Student: The target is a RidA family protein from the Terrabacteria group.

Target sequence: MAVRHVNPEGLHRSPAFSQAVVVEQPAKTIYIGGQNGVDAEGRVVGPTVGEQARQALHNLATILESEGASLANIVHWTIAVVDGHAFDEGFAAFQQMWDPTDPPPAITVHVVAGLGPGFLVEIDAVAAV

Starting minibinder: SREEDDKEIFMALMFLDIVGQNVGKISEKSKEHIVKFVQKVVDKIVKLIPELAEKYKEEIEKISDPDTSAQEIIRIALKIVREFLEIRRQQ

Here is the predicted structure of the unmutated complex.
């Protein structure tokens, strides 16, 4: 498997994301549905974006581990966060997992008017191994 | 330590770049959170490299101005953060 981080001349550059990630001949591609800040019983954890983001990341990690992968195998993140809350709290959850020497994945962030009842964040991802 | 500080400022760059993609969609309440975050980051930067406080004096004053848009606050913050990281890379 070859993974290339693509940042063409003429587009904005950021260490926070790649403009694209190209995956050639993966053994498998894992499409992960939107994860909210819910525990194994389906209960919304905590009242804050940070608490919910940490749980959503845990849920993503659990799914990936069940398929022999990890968060490091994610090539694209999609993040939705509800307007009017502290977005930096959600980002802080990623801080502990991200190594700045690694090329960043592609990332889409949406600021939304709302999610399901009590949900402040939703995270899905595509991983390749 | 220096490494911890640089990582924190680098993570601020990541956050500001990502949020900047959505800045036209945010409410005043979300802007308040962004202002607080930017103020904390800039305060740390000017403590670490005091020369940047003088260089960006007018820009820093705009961050506290309630009439400054979230887009402009993020642009100012990114300018200061990028220069900090460039100076630290050269040291």
């Amino acid at each position: 498997m070859a993974v290339r981080h693509v940042n063409p001349e003429g587009l904005h550059r950021s260490p926070a994301f790649s403009q694209a990630v190209v995956v050639e001949q993966p053994a498998k591609t894992i499409y992960i549905g939107g994860q909210n800040g819910v525990d194994a019983e389906g209960r919304v954890v905590g009242p804050t974006v940070g608490e919910q983001a940490r749980q959503a990341l845990h849920n993503l990690a659990t799914i990936l581990e069940s398929e022999g992968a990890s968060l490091a195998n994610i090539v694209h993140w999609t993040i939705a966060v509800v307007d009017g809350h502290a977005f930096d709290e959600g980002f802080a959850a990623f801080q502990q997992m991200w190594d700045p020497t690694d090329p960043p994945p592609a990332i889409t962030v949406h600021v939304v008017a709302g999610l399901g009842p009590g949900f402040l964040v939703e995270i899905d991802a595509v991983a390749a191994v | 330590s220096r490494e911890e500080d640089d990582k924190e400022i680098f993570m601020a760059l990541m956050f500001l770049d990502i949020v900047g993609q959505n800045v036209g969609k945010i409410s005043e309440k979300s802007k308040e959170h962004i202002v607080k975050f930017v103020q904390k980051v800039v305060d740390k930067i000017v403590k670490l490299i005091p020369e940047l406080a003088e260089k960006y004096k007018e820009e820093i004053e705009k961050i506290s101005d309630p009439d400054t848009s979230a887009q402009e606050i993020i642009r100012i913050a990114l300018k200061i953060v990028r220069e900090f990281l460039e100076i630290r890379r050269q040291q």

Every structure and every verdict on binding here comes from computation, with nothing measured.

In the first round, does S27D/F37V in the binder sacrifice binding strength?

Tutor: Yes, a great deal of predicted strength is sacrificed. In the starting design, loop residue S27 hydrogen-bonds to target D83 through both backbone and side chain, while F37 on helix 2 rests against target D88. The variant cannot be placed reliably on the target. An aspartate facing D83 would plausibly repel it, though losing the ring at 37 may also matter. The starting design remains the baseline.

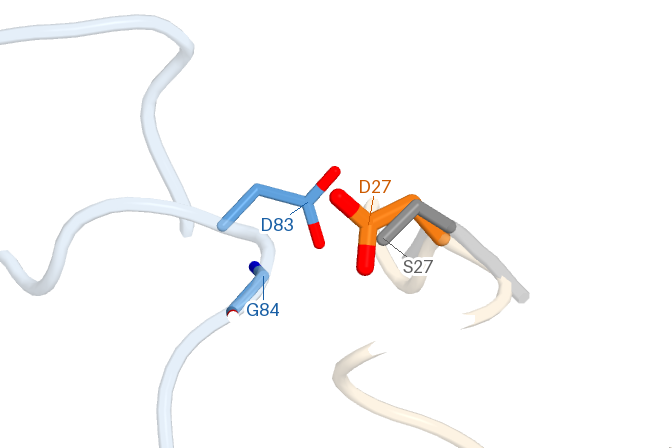
S27D, overlaid on the earlier pose near target D83 and G84, with the old side chain gray, the new one orange and target residues blue. Dashes in these pictures mark polar contacts in a single prediction; only those that persist from model to model count as bonds in the text.

Student: With M11Y/E32Q/K62M, is binding tightened or loosened?

Tutor: Tightened, by the look of the prediction. On binder helix 1, M11 lies against target F91 and Q95. Tyrosine keeps the Q95 contact and adds a hydrogen bond to the backbone of target W98. Binder positions 32 and 62, on helices 2 and 3, make no lasting target contact before or after, so Y11 is the likeliest contributor, although it isn't tested alone. All three mutations enter the baseline.

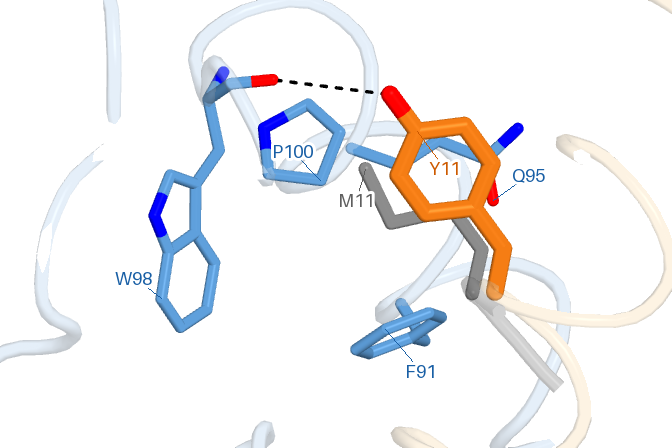
M11Y beside target F91, Q95, W98 and P100.

Student: I'm curious whether F10L/I18L leaves the target bound more firmly than the baseline does.

Tutor: Yes, more firmly, as modelled. Both positions are on helix 1. L10 touches target P15 and P100, just as phenylalanine does. At 18, isoleucine meets target A16 and V109, while leucine also reaches F91, W98 and I107. Branching farther from the backbone may fit this hydrophobic patch better, and leucine generally suits helices, but I can't divide the credit. Both mutations carry forward.

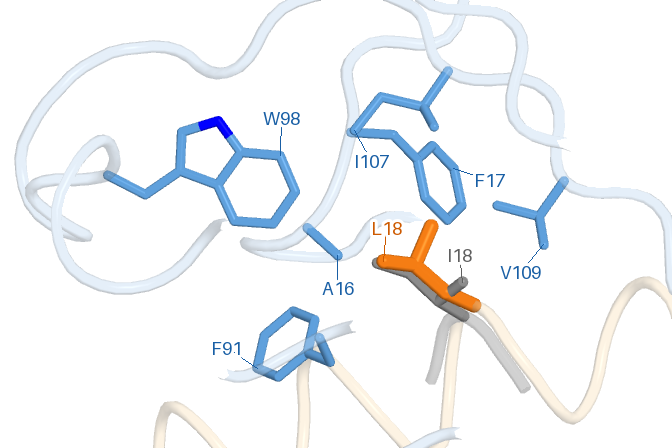
I18L among target A16, F91, W98, I107 and V109.

Student: Does D17F/L18G/I26V sacrifice strength?

Tutor: Yes, predicted strength falls sharply. On helix 1, D17F trades a hydrogen bond to target S14 for packing against the target's H12 and F17. G18 only grazes target V109, giving up leucine's broad contact, and loop residue 26 loses its light touch on target V111. The whole binder shifts. Glycine probably leaves a cavity and destabilizes the helix, though the other mutations may share the blame. The baseline stays.

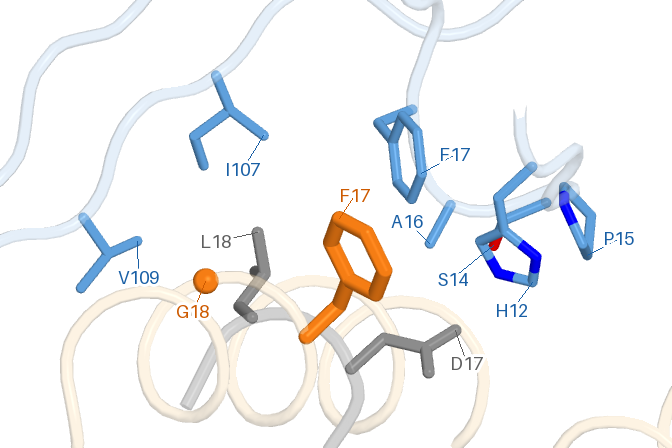
L18G and D17F with target H12, S14, F17, I107 and V109.

Student: Does Y11L/F15R tighten or loosen binding?

Tutor: It loosens it greatly in the prediction. L11 still meets target Q95, but loses tyrosine's contact with F91 and its hydrogen bonds to the Q95 and W98 backbones. F15, on binder helix 1, lies against target F87, D88 and F91, whereas arginine only skims D88, F91 and Q95. Even with an acidic neighbour, a positive charge seems a poor substitute for a ring between aromatic residues. Neither mutation is kept.

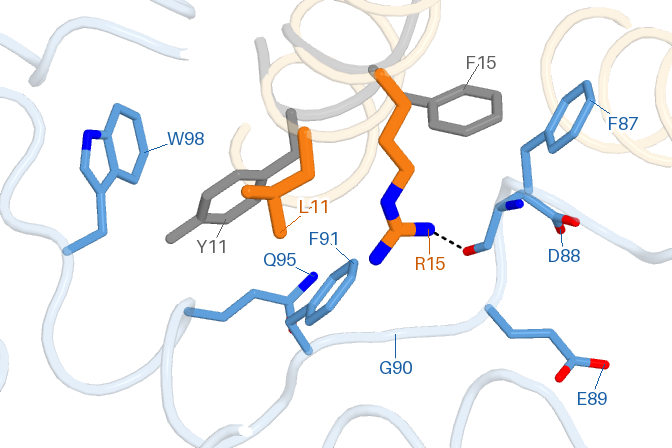
F15R and Y11L near target F87, D88, F91, Q95 and W98.

Student: Is the target held more firmly with M14F/H33D?

Tutor: No, it is expected to be held far less firmly. M14, on binder helix 1, nestles among target P15, A16, F91 and W98. Phenylalanine keeps the first two but swaps the others for F94 and P100, and binder L18 loses target F91 too. On helix 2, H33 leans on target H85 and A86, a loop that aspartate only brushes. A rigid ring may fit badly at 14, and the target's nearby aspartates may repel D33. The baseline is unchanged.

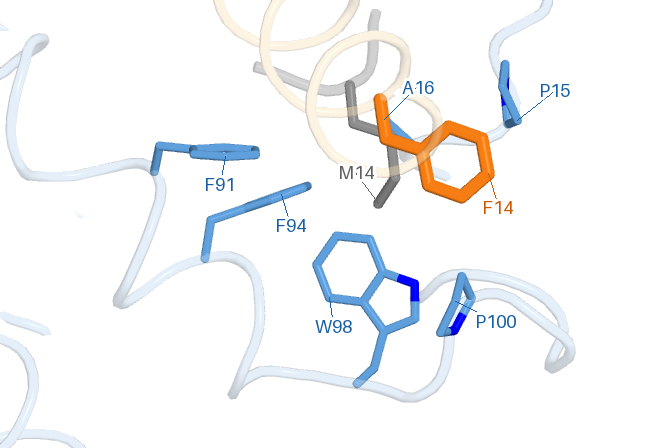
M14F with target P15, A16, F91, F94, W98 and P100.

Student: Does L10R/Q21K cost any binding strength?

Tutor: No, predicted strength is roughly preserved. R10 keeps target P100 but lets go of P15, and K21 on helix 1 lies against target F17 as glutamine does. Binder M14 and D17 also lose packing against target P15 and S14, respectively. The long carbon stems of arginine and lysine may offer enough contact while their charges stay in water. With no gain, the pair is set aside.

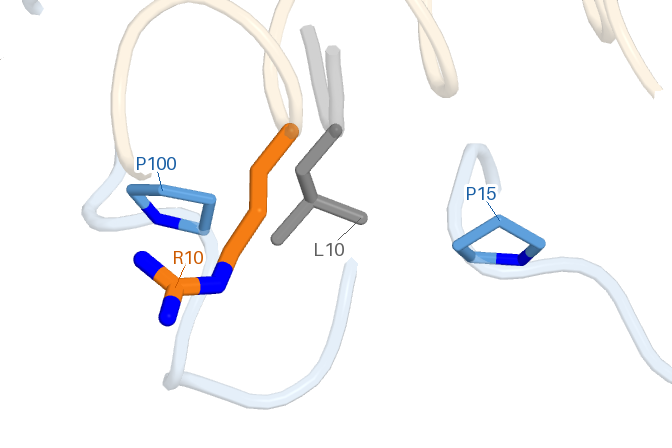
L10R beside target P15 and P100.

Student: With Y11E/S30N, is binding tighter or looser?

Tutor: Much looser, going by the prediction. E11 retains only target Q95, without tyrosine's backbone hydrogen bonds or F91 contact. On binder helix 2, S30 hydrogen-bonds to target D83 and the G84 backbone. Asparagine keeps the D83 bond but loses the other, and binder K29 comes away from G84. Serine's small size may let the helix sit close to this loop, although the lost ring at 11 could explain much of the drop. The baseline holds.

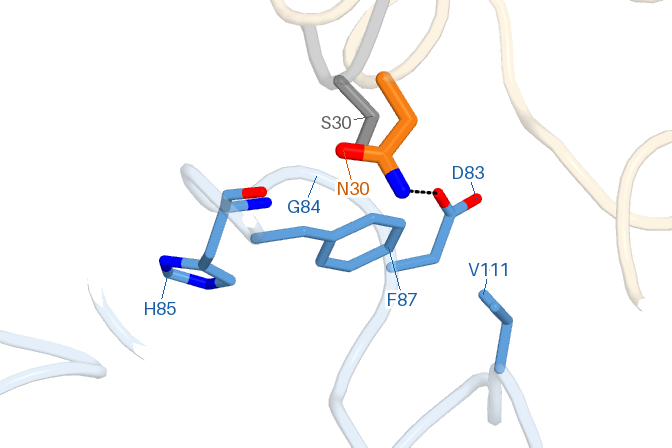
S30N near target D83, G84, H85 and F87.

Student: I'd like your view on whether I26Q/I34V gives a firmer hold than the baseline.

Tutor: No, the computed hold is less firm. Binder I26 lightly touches target D83 and V111, and glutamine brushes only D83. Position 34, on helix 2, has no persistent target contact either way. Elsewhere, binder L18 loses target F91, while binder H33 gains a hydrogen bond to the target's G84 backbone. These small changes don't clearly explain the result. Both mutations are dropped.

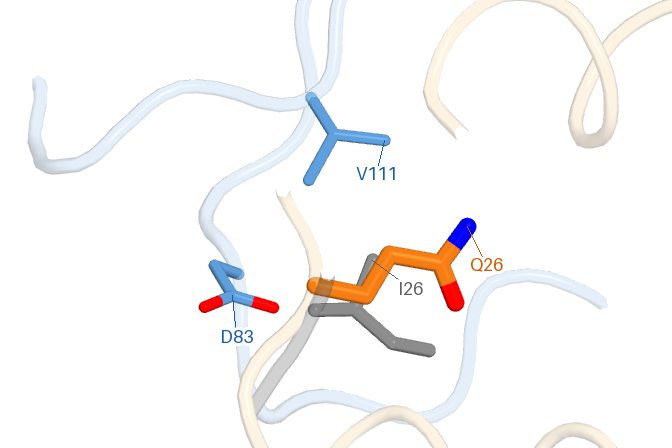
I26Q with target D83 and V111.

Student: Does Y11S/M14I/L18M sacrifice binding strength?

Tutor: Yes, modelled strength is sacrificed. S11 still touches target F91 and Q95 but lacks tyrosine's hydrogen bonds. I14 keeps target A16 and W98 while losing P15 and F91. M18 retains target I107 and V109 and picks up F94, at the expense of A16, F91 and W98. New contacts elsewhere, including binder A12 and F37 against target F91, apparently don't make up for the altered fit of helix 1. The baseline stays.

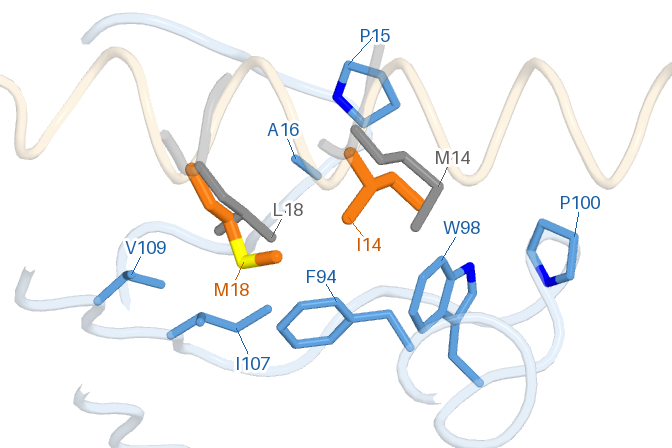
L18M and M14I among target P15, A16, F94, W98, I107 and V109.

Student: Is binding tightened or loosened by F15E/Q21M/S27N?

Tutor: Loosened severely, the prediction suggests. No dependable bound arrangement emerges, so I can reason only from the old contacts: binder F15 with target F87, D88 and F91, binder Q21 with target F17, and binder S27 with target D83. Glutamate at 15 would replace aromatic packing with a negative charge beside D88, and asparagine might disturb the hydrogen bonds to D83. None of these is adopted.

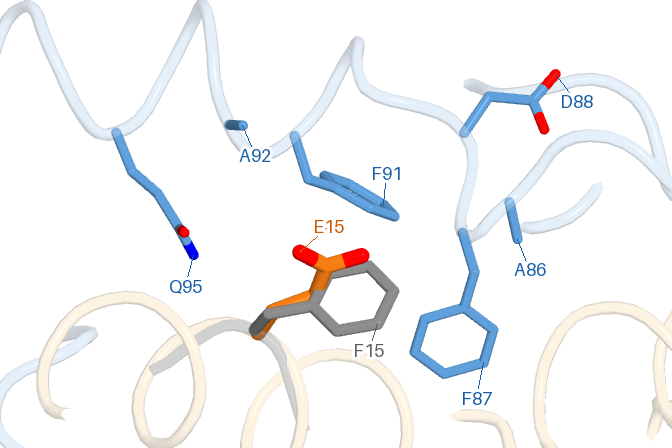
F15E near target F87, D88 and F91.

Student: Does M14L/R82W leave the target bound more firmly?

Tutor: No, less firmly, as computed. L14 meets the same target residues as methionine: P15, A16, F91 and W98. R82, on binder helix 4, just grazes target H12, and tryptophan there finds no stable partner. Binder L18 even gains target F17, so the contacts offer no clear cause, and either mutation could be responsible. The baseline is retained.

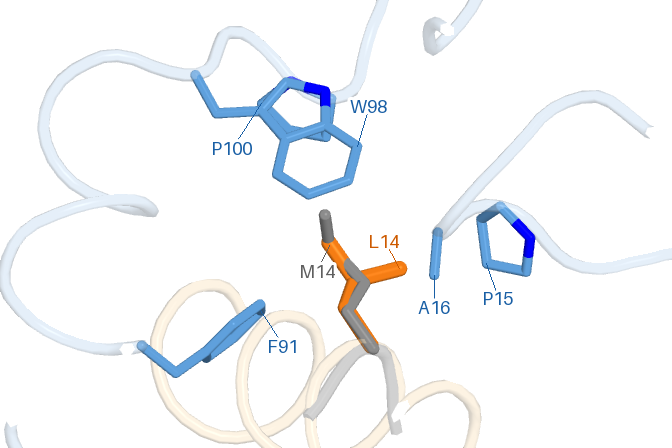
M14L among target P15, A16, F91 and W98.

Student: Does L18I/F37Y give up strength?

Tutor: No, expected strength is about the same. I18 loses target I107 but keeps A16, F91, W98 and V109, and Y37 rests on target D88 as phenylalanine does. This cautions against crediting the third round to L18 alone, since either branched hydrophobic residue seems workable here. The baseline keeps L18 and F37.

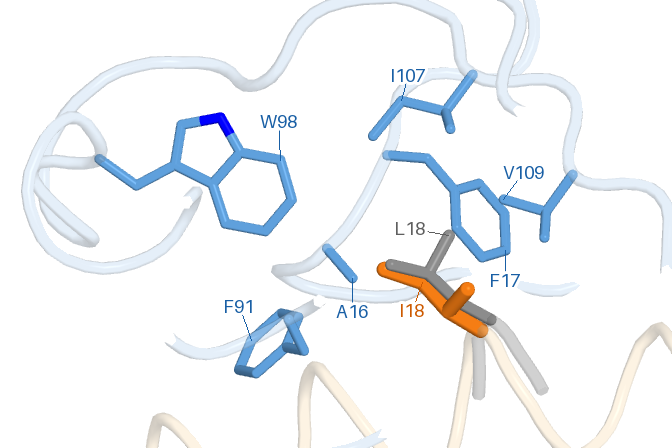
L18I with target A16, F91, W98, I107 and V109.

Student: With M14F/S27Y, does binding tighten or loosen?

Tutor: It is predicted to loosen drastically, and the variant has no trustworthy placement. The mutations remove both the flexible methionine that fits against target F91 and W98 and the serine that hydrogen-bonds to target D83. Bulky rings could crowd either site, but their effects can't be separated. Neither carries forward.

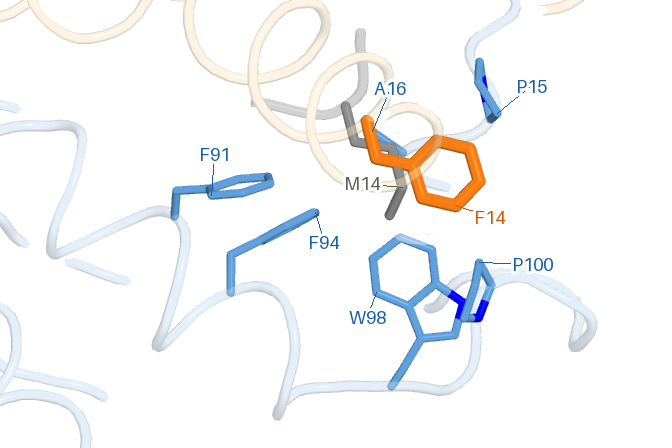
M14F beside target P15, A16, F91, F94 and W98.

Student: I wonder whether Y11W/Q21M holds the target more firmly than the baseline does.

Tutor: Yes, more firmly, according to the prediction. W11 gives up tyrosine's backbone hydrogen bonds but packs against target F94 and W98 as well as F91 and Q95. M21 has only a glancing contact with target F17, less than glutamine's, and binder L10 exchanges target P100 for W98. The larger ring's fit against the aromatic cluster is the likeliest reason, suggesting those hydrogen bonds are dispensable, though M21 may contribute. Both mutations join the baseline.

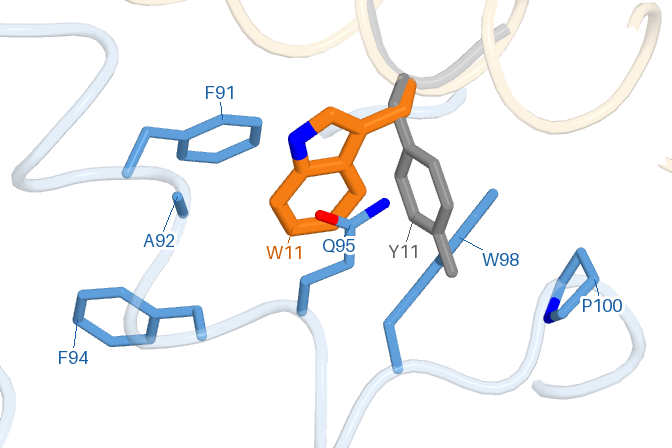
Y11W against target F91, F94, Q95 and W98.

Student: Does M14F/S30N/F37Q sacrifice binding strength?

Tutor: Yes, the predicted loss is large, and the bound position is too uncertain to read new contacts. At stake are binder M14's hydrophobic fit, binder S30's hydrogen bonds to target D83 and the G84 and H85 backbones, and binder F37's contact with target D88. Each variant with M14F or S30N fares much worse, which suggests limited room at those sites, but neither mutation appears alone. The baseline stands.

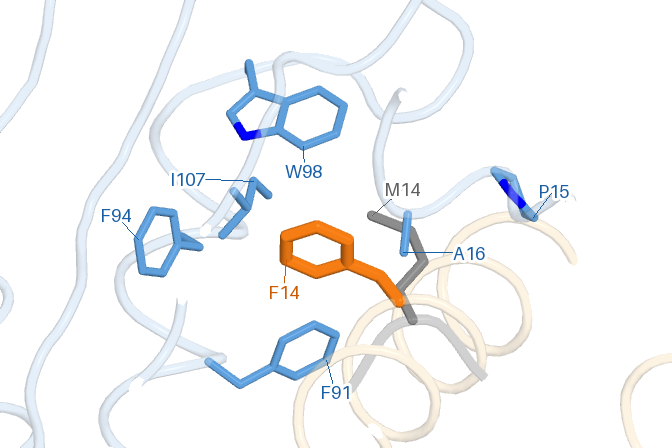
M14F near target A16, F91, F94, W98 and I107.

Student: With F15Y/I26V, is binding tightened or loosened?

Tutor: Loosened, by the look of the model. Y15 keeps target F87, D88 and F91 and adds a hydrogen bond to the D88 backbone. V26 still skims target D83 and V111 but no longer reaches F87. Stripping water from the hydroxyl may cost more than the new bond repays, or I26 may matter more than its light contacts imply, since every variant replacing it does worse. Neither mutation is kept.

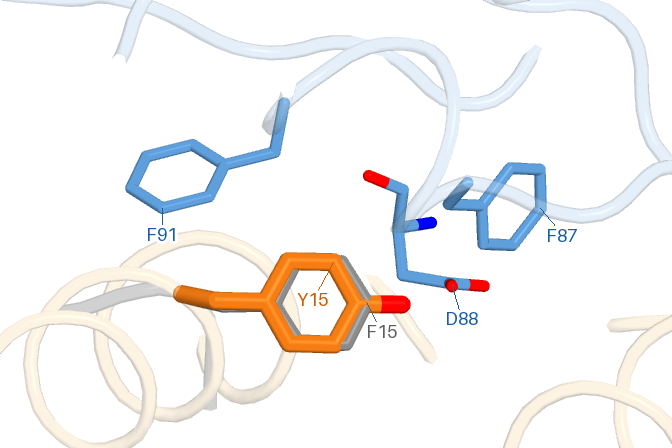
F15Y beside target F87, D88 and F91.

Student: Which design comes out best overall?

Tutor: The one carrying F10L/M11W/I18L/Q21M/E32Q/K62M. It is predicted to bind far better than the start, with a confidently modelled interface.

Its sequence: SREEDDKEILWALMFLDLVGMNVGKISEKSKQHIVKFVQKVVDKIVKLIPELAEKYKEEIEMISDPDTSAQEIIRIALKIVREFLEIRRQQ

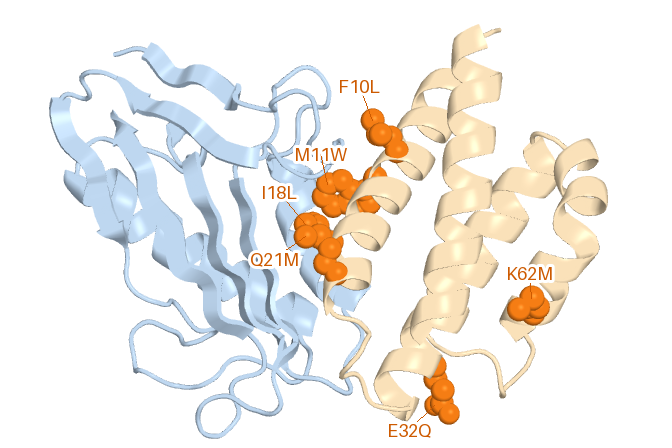
The whole final complex, with the target pale blue, the binder pale orange and side chains that differ from the start as orange spheres.

Student: So what does this target want from a binder?

Tutor: The predictions favor a hydrophobic face on helix 1 against the target's aromatic patch around F87, F91, F94 and W98. That means a large aromatic residue at 11, preferably tryptophan, flexible methionine at 14, phenylalanine at 15, and leucine or isoleucine at 18.

Around that face, they favor small hydrogen-bonding serines at binder positions 27 and 30 for the target's D83 loop, with I26, H33 and an aromatic residue at 37 retained. The best design also keeps hydrogen bonds from its D17 to target S14 and from its N22 to the target's V109 backbone, though N22 is never varied. Binder positions 10 and 21 appear more tolerant.

Because the mutations come in groups, the warnings are inferences: avoid charge at 15, glycine at 18, phenylalanine at 14, larger replacements for the two serines, and acidic residues facing target D83 or D88.